Designing a nanobody against a DUF7716 protein

The target is a DUF7716 domain-containing protein from Clostridia: MIKDKSCLFKDIIEDMKNIYLEFGDEKLIEDDDWCIYTVEEKLEPDTECYVFDYPDYDDETGEEILPEYAVKHQMKCVTTCEALQDVIANSLSQRSDLTVEQLIDAVNYYFDKIAFMEF

The starting binder is a nanobody, numbered sequentially along its chain: QVQLVESGGGLVQAGGTLKLSCAASGSIFFYESLAWYRQAPGKQRELVASITRAGRTKYADSVKGRFTISKDNAENTLYLRMNSLKPEDTAVYYCKAEMWRNRGVKFYWGQGTQVTVSS

Backbone model:
Amino acid sequence: MIKDKSCLFKDIIEDMKNIYLEFGDEKLIEDDDWCIYTVEEKLEPDTECYVFDYPDYDDETGEEILPEYAVKHQMKCVTTCEALQDVIANSLSQRSDLTVEQLIDAVNYYFDKIAFMEF
Amino acid sequence: QVQLVESGGGLVQAGGTLKLSCAASGSIFFYESLAWYRQAPGKQRELVASITRAGRTKYADSVKGRFTISKDNAENTLYLRMNSLKPEDTAVYYCKAEMWRNRGVKFYWGQGTQVTVSS
Repeated sequence: MIKDKSCLFKDIIEDMKNIYLEFGDEKLIEDDDWCIYTVEEKLEPDTECYVFDYPDYDDETGEEILPEYAVKHQMKCVTTCEALQDVIANSLSQRSDLTVEQLIDAVNYYFDKIAFMEF
Repeated sequence: QVQLVESGGGLVQAGGTLKLSCAASGSIFFYESLAWYRQAPGKQRELVASITRAGRTKYADSVKGRFTISKDNAENTLYLRMNSLKPEDTAVYYCKAEMWRNRGVKFYWGQGTQVTVSS
């Protein structure tokens, strides 16, 4: 995933879908160490997202240190690459012809229900 | 408040075995990911191994084949079995949890347990 750049949530999901379908699960999880940051409360297809590293850790206070750009723009870490990878792999293992919109539905279902959507 | 308590560290000879435990407050079913990190003196904290709610694991190249991450949802405990220990494995080992909270992801860290491997 390209870091430090604005993108739409649907484009992130489409890239992950294409990696999984062409190269499989092992290749999907190799693209790691990133999180999605946004100001939005919901992740919809056209939600503007930024991809940055995981929050850092302050050795003295033990508190998270968000990426500087996310702090400046009052963004939150809304999901990790691991969570998205789990949902994408689970969904596409059920049906390989799922659309990006169906995968986004599965992502939101997963966060709301703490369960994988069935297809 | 999520609380994570590591145990099982200590002094061991090279080639030896240790098993670390991380006891979590509350049900670990709700944690998207659990992980072990380590920090040697003068170095940055690095990922050792992680396991997601779905059971997907990832290992640092330096520990593959020697370390095994696992969890027990009934006991709310994360484990790291470390075999064939080397002096370069000497570090403080930290438990980390990822949990969804308030429209976002929150990260929690334990206080760490020292592992010292003598040559």

All structures and binding effects here come from computer prediction, not laboratory measurement.

If only gains in binding are worth keeping, does G104R in the binder's CDR3 qualify? It doesn't; predicted binding is flat, and the starting design remains the running best. The glycine only grazes the target's C77 and V78. Arginine reaches the target's K76, but repulsion between their positive charges may cancel the benefit.

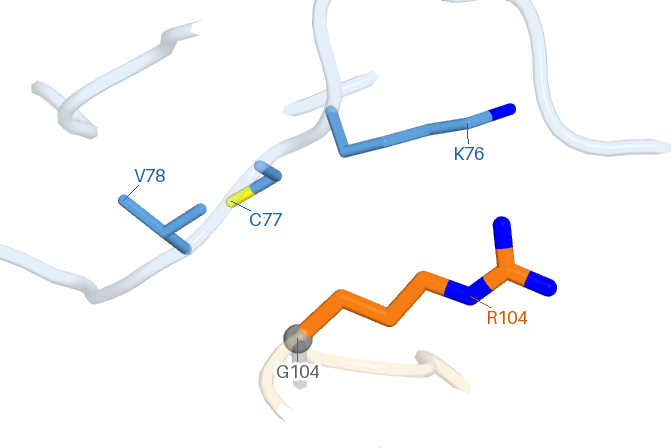
G104R near target K76, C77 and V78, with the old side chain gray, the new one orange and target residues blue. Here and below, any dashes link polar atoms that lie close in one sampled model; the description keeps to bonds found in a majority of the models.

Is a variant with A54Y and R56D in CDR2 and E98F in CDR3 worse than the running best? Yes, it is predicted to be far worse, with no reliable binding pose. Before, A54 rests on the target's F116, R56 forms salt bridges with its D25 and D86, and E98 hydrogen-bonds to its T80. Putting aspartate beside two acids is a plausible cause, though the three changes cannot be separated.

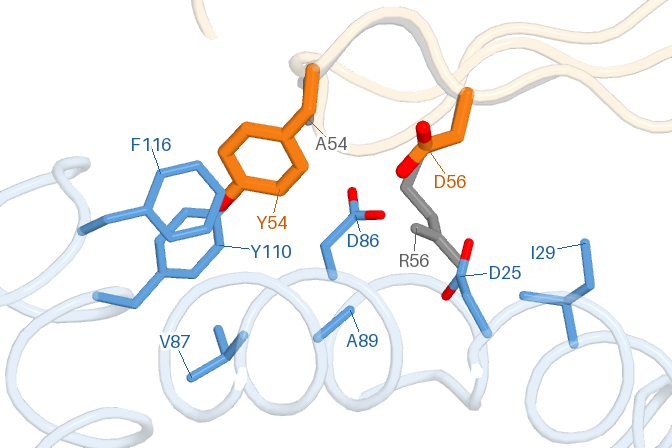
A54Y and R56D laid onto the earlier pose, near target D25, D86 and F116.

Is F107K in CDR3 bad news for binding? Yes, predicted binding suffers badly, and no dependable pose emerges. The phenylalanine nestles against the target's Y54, P55, E64, C77 and T80. A flexible, charged lysine is probably a poor substitute for a flat ring there.

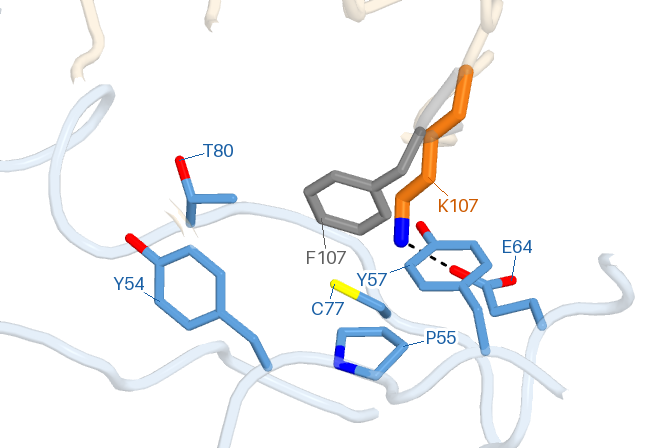
F107K among target Y54, P55, E64, C77 and T80.

What about F30R in CDR1, R53F in CDR2 and G104R together: gain, loss or wash? A predicted gain, and this becomes the running best. Where F30 only brushes the target's I114, R30 lies against it and hydrogen-bonds to the backbone of target F111 and D112. F53 trades arginine's hydrogen bond to target Y110 for packing on that ring, keeping contact with I114. R104 again meets target K76, while the binder's E32 shifts from target Y110 and D86 toward T79 and T80. Since G104R alone is neutral, the other changes probably matter, but neither is isolated.

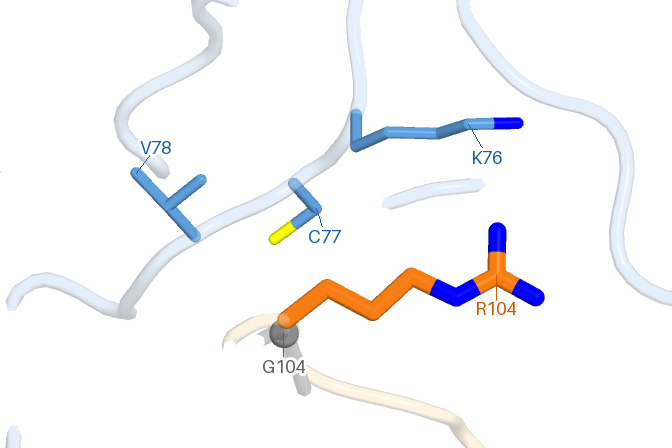
G104R beside target K76, C77 and V78.

Does pairing K58Y in CDR2 with V105W in CDR3 earn a place? It doesn't; predicted binding drops sharply, leaving no trustworthy pose. Tyrosine cannot reproduce K58's salt bridge with the target's D32. V105 sits against target C77, V78 and T79, with a backbone-to-backbone hydrogen bond to C77 that a bulky tryptophan might disrupt. Either change could be responsible.

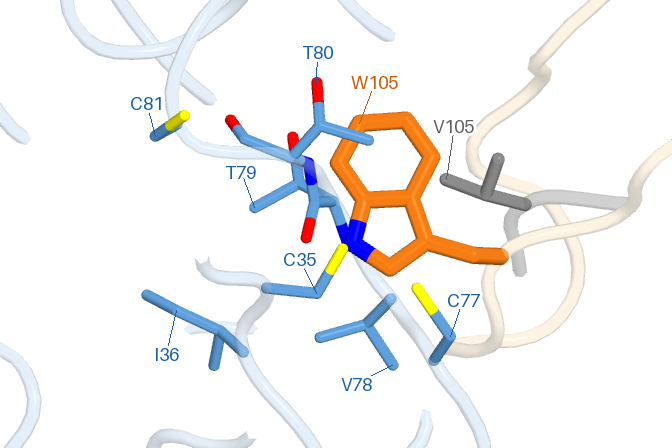
V105W laid onto the earlier pose, near target C77, V78 and T79.

Does K58S on its own bind worse than the running best? Yes, far worse in the prediction. Serine loses the salt bridge to the target's D32 and finds no lasting contact instead. The binder's R30 and E32 also lose their hydrogen bonds to target F111 and T79. This suggests that the lysine's charge and reach help hold the whole binder in position.

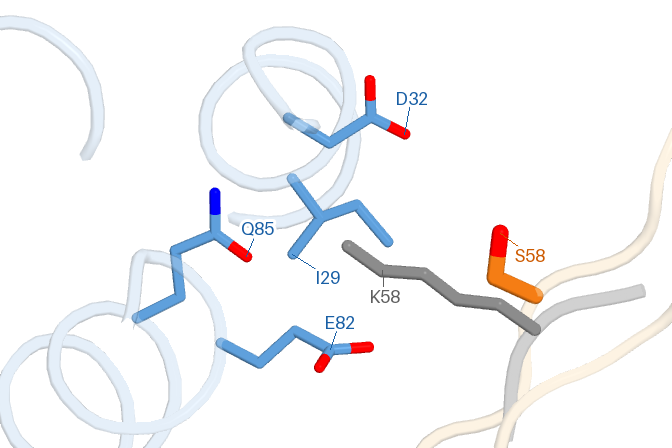
K58S near target I29, D32, E82 and Q85.

Do T52I and F53G in CDR2 spell trouble? Yes, modelled binding falls steeply and no pose is convincing. Isoleucine lacks the hydroxyl that lets T52 hydrogen-bond to the target's D86. Glycine removes the ring lying on target Y110 and I114, and may loosen the loop. The trial cannot apportion the damage.

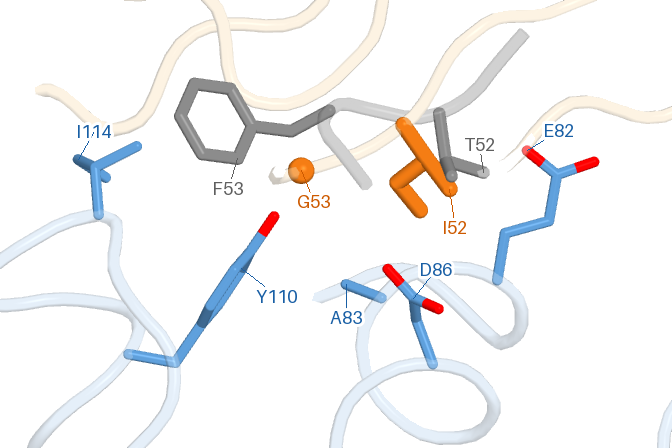
T52I and F53G near target D86, Y110 and I114.

Is F107L a gain, a loss or a wash? A large predicted loss, again without a reliable pose. In the running best, F107 presses on the target's Y54, P55 and C77. Leucine is also hydrophobic, so greasiness alone seems insufficient; the ring's shape probably counts.

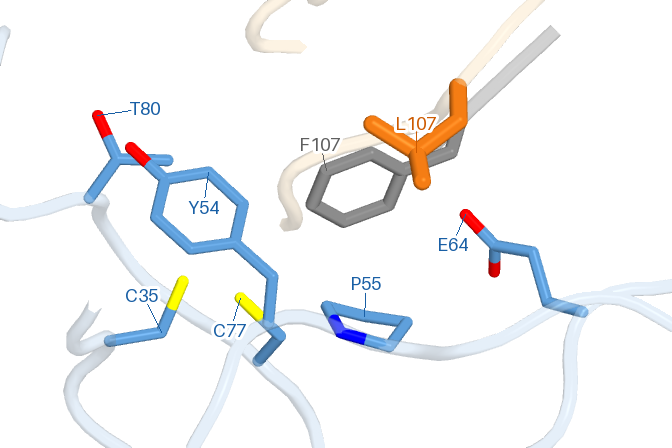
F107L near target Y54, P55 and C77.

Do F29D and E32V in CDR1 make the cut? They do; predicted binding goes up, giving a new running best. Position 29 only skims the target's I114 with either side chain. V32 gives up glutamate's hydrogen bonds to target T79 and T80 but stays against A83. A small nonpolar residue may suit this spot on an acid-rich face better than another negative charge, although the changes are not tested apart.

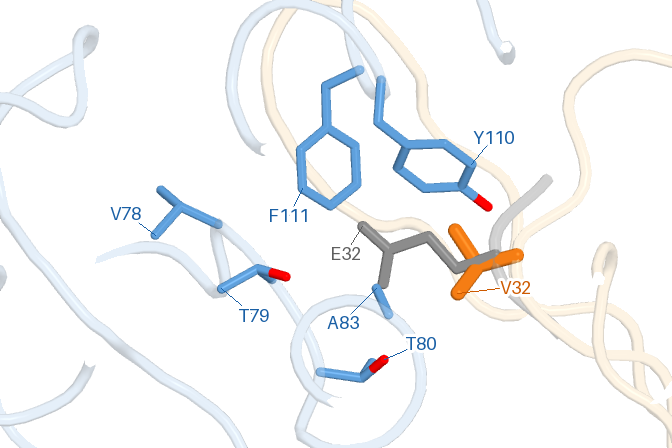
E32V near target T79, T80 and A83.

Is the variant with V32E, T52D and, at the base of CDR3, K96A a weaker binder? Yes, it is predicted to be much weaker, with no credible pose. V32E restores the charge beside the target's A83, and T52D replaces a hydrogen-bond donor to target D86 with an acid likely to repel it. K96 has only a glancing contact with target Y54 to lose. The added acids are reasonable suspects, but remain unproven.

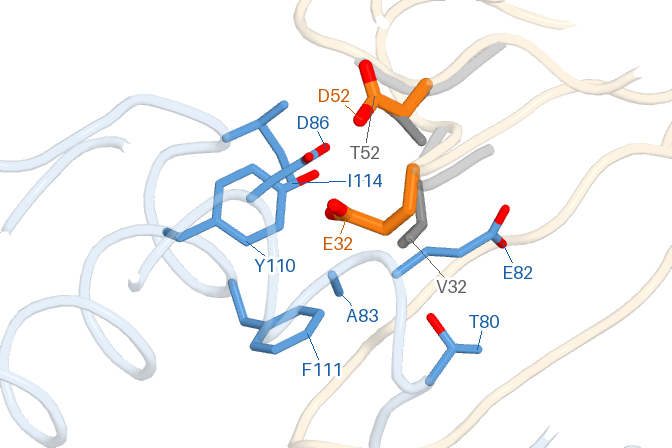
V32E and T52D laid onto the earlier pose, near target A83 and D86.

Does F53A hurt? No, predicted binding is about the same, and the running best stands. Alanine gives up the ring's packing on the target's Y110 and I114, keeping only a faint touch on Y110. Meanwhile the binder's W100 reaches I114, and its R103 and V105 meet target E41 and C77, which may compensate. The ring at 53 appears dispensable here.

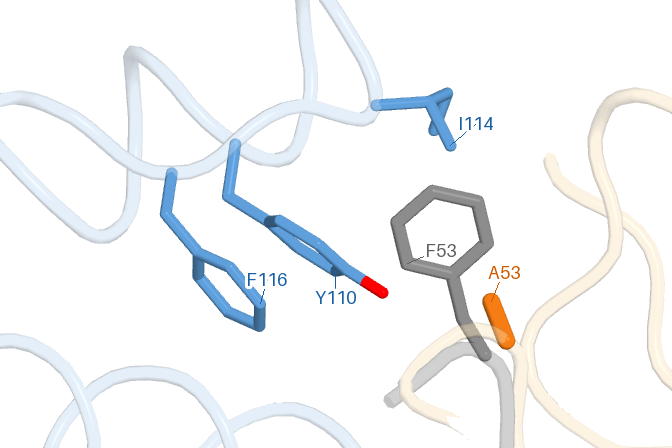
F53A near target Y110, I114 and F116.

Where does K96W land: gain, loss or wash? A predicted loss. Tryptophan settles against the target's Y54, which lysine hardly reaches, and the binder's S50 and E98 gain hydrogen bonds to target E82 and T80. However, the binder's R30 loses its hold on target F111 and I114, and V105 leaves T80. The larger side chain may shift the binder, so a new local contact need not help overall.

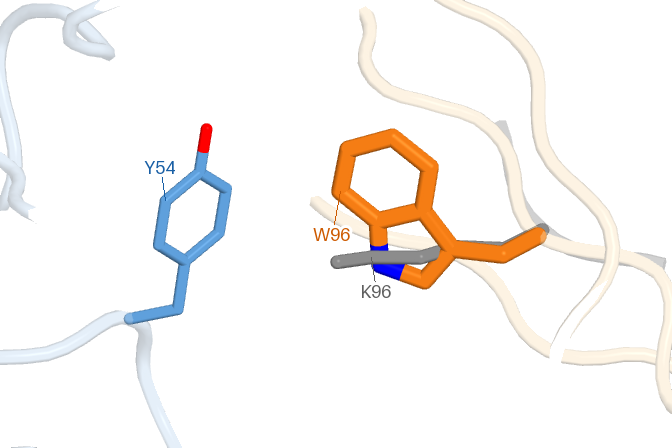
K96W beside target Y54.

Is F107L worth keeping now that the running best carries D29 and V32? It isn't; predicted binding falls heavily. Leucine retains the backbone hydrogen bond to the target's E64 and its packing on P55, but loses the ring's packing on Y54, E64, C77 and T80. It apparently cannot cover this patch.

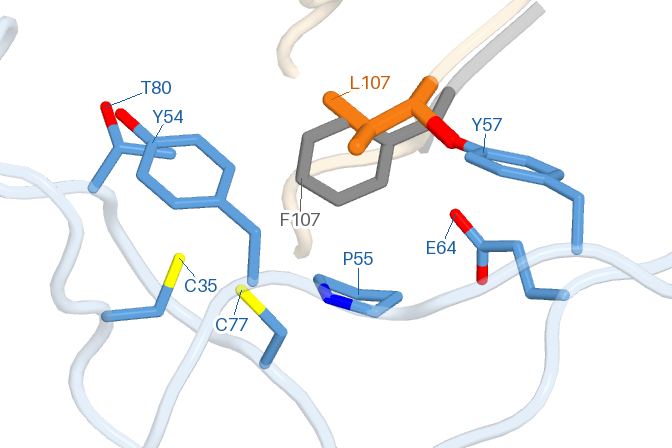
F107L among target Y54, P55, E64, C77 and T80.

Do S33Y in CDR1 and E98G leave the binder worse off? No, the predictions are comparable, so neither is carried forward. Tyrosine exchanges serine's hydrogen bond to the target's E82 for packing on E82 and Y54, while the binder's F107 loses touch with that same Y54. Glycine removes a negative charge close to E82 but makes no stable contact. These gains and losses may balance.

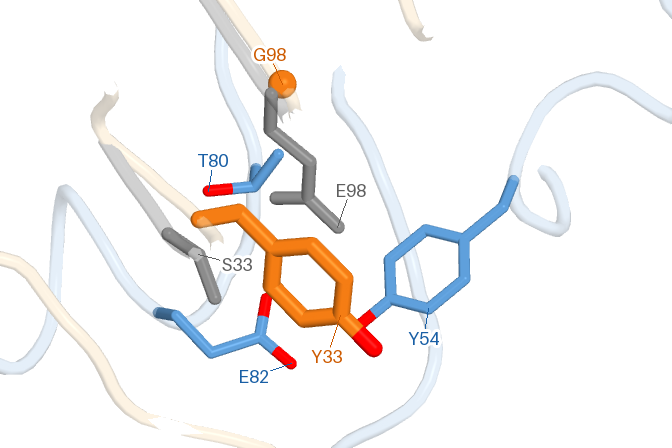
S33Y and E98G near target Y54, T80 and E82.

Are R30E and F107H bad news? No, predicted binding holds about level, and the running best is unchanged. E30 still lies on the target's I114 but loses the hydrogen bonds to the backbone of F111 and D112. H107 keeps its packing on target P55 and E64 and the backbone hydrogen bond, while losing Y54, C77 and T80. Histidine may be tolerated because it is a flat ring, though the contacts do not fully explain why this pair fares so much better than leucine.

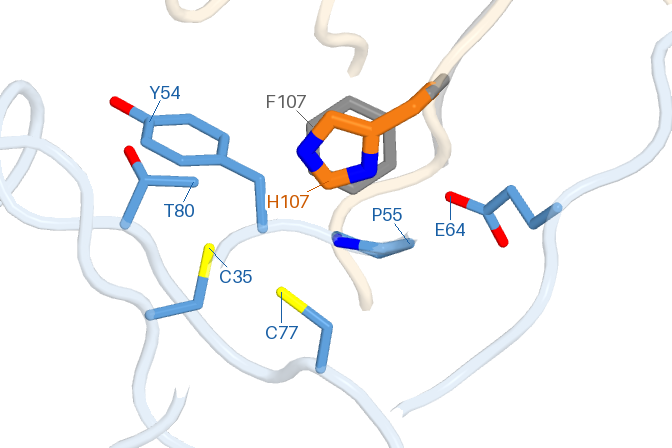
F107H near target Y54, P55, E64 and C77.

Is V105A a gain, a loss or a wash? A predicted gain, making it the running best. Alanine keeps the backbone pairing with the target's C77 and packs on that residue instead of T79 and T80. Elsewhere, the backbones of binder F53 and A54 gain hydrogen bonds to target D86, and V32 reaches target Y110, although R30 loses its bond to target F111. A smaller side chain may let the binder seat more closely.

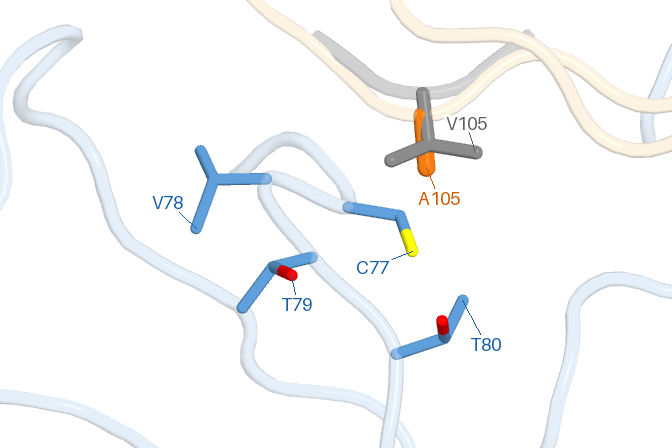
V105A near target C77, V78, T79 and T80.

The best design overall carries F29D, F30R, E32V, R53F, G104R and V105A. It is predicted to bind far better than the start, with a confidently modelled interface: QVQLVESGGGLVQAGGTLKLSCAASGSIDRYVSLAWYRQAPGKQRELVASITFAGRTKYADSVKGRFTISKDNAENTLYLRMNSLKPEDTAVYYCKAEMWRNRRAKFYWGQGTQVTVSS

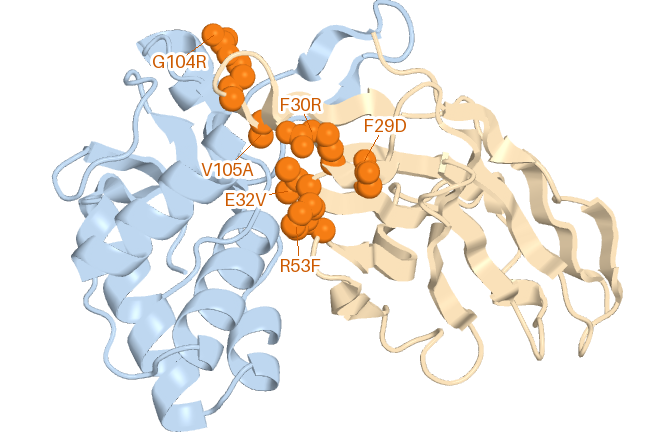
The whole final complex, target pale blue and binder pale orange, with side chains that differ from the start as orange spheres.

Against this target, the predictions favor a binder that meets acids with positive charges and hydrogen-bond donors. K58, paired with the target's D32, has the clearest support. R56, bridging target D25 and D86, and T52, bonding to D86, also look worth preserving, though they are changed only in combinations. Acids at 52 and 56 appear only in variants with large predicted losses.

In CDR3, the predictions favor a flat ring at 107, with phenylalanine covering target Y54, P55, C77 and T80, and a small residue at 105 whose backbone pairs with C77. They count against lysine or leucine at 107 and tryptophan at 96, and give no support for bulk at 105. The best design also places a small nonpolar V32 on target A83 and Y110, and the untested W100 on target V78 and F111. Binder positions 30, 53 and 104 seem more forgiving, so the modelled priority is to preserve the charge pairs and the ring at 107 without crowding the interface.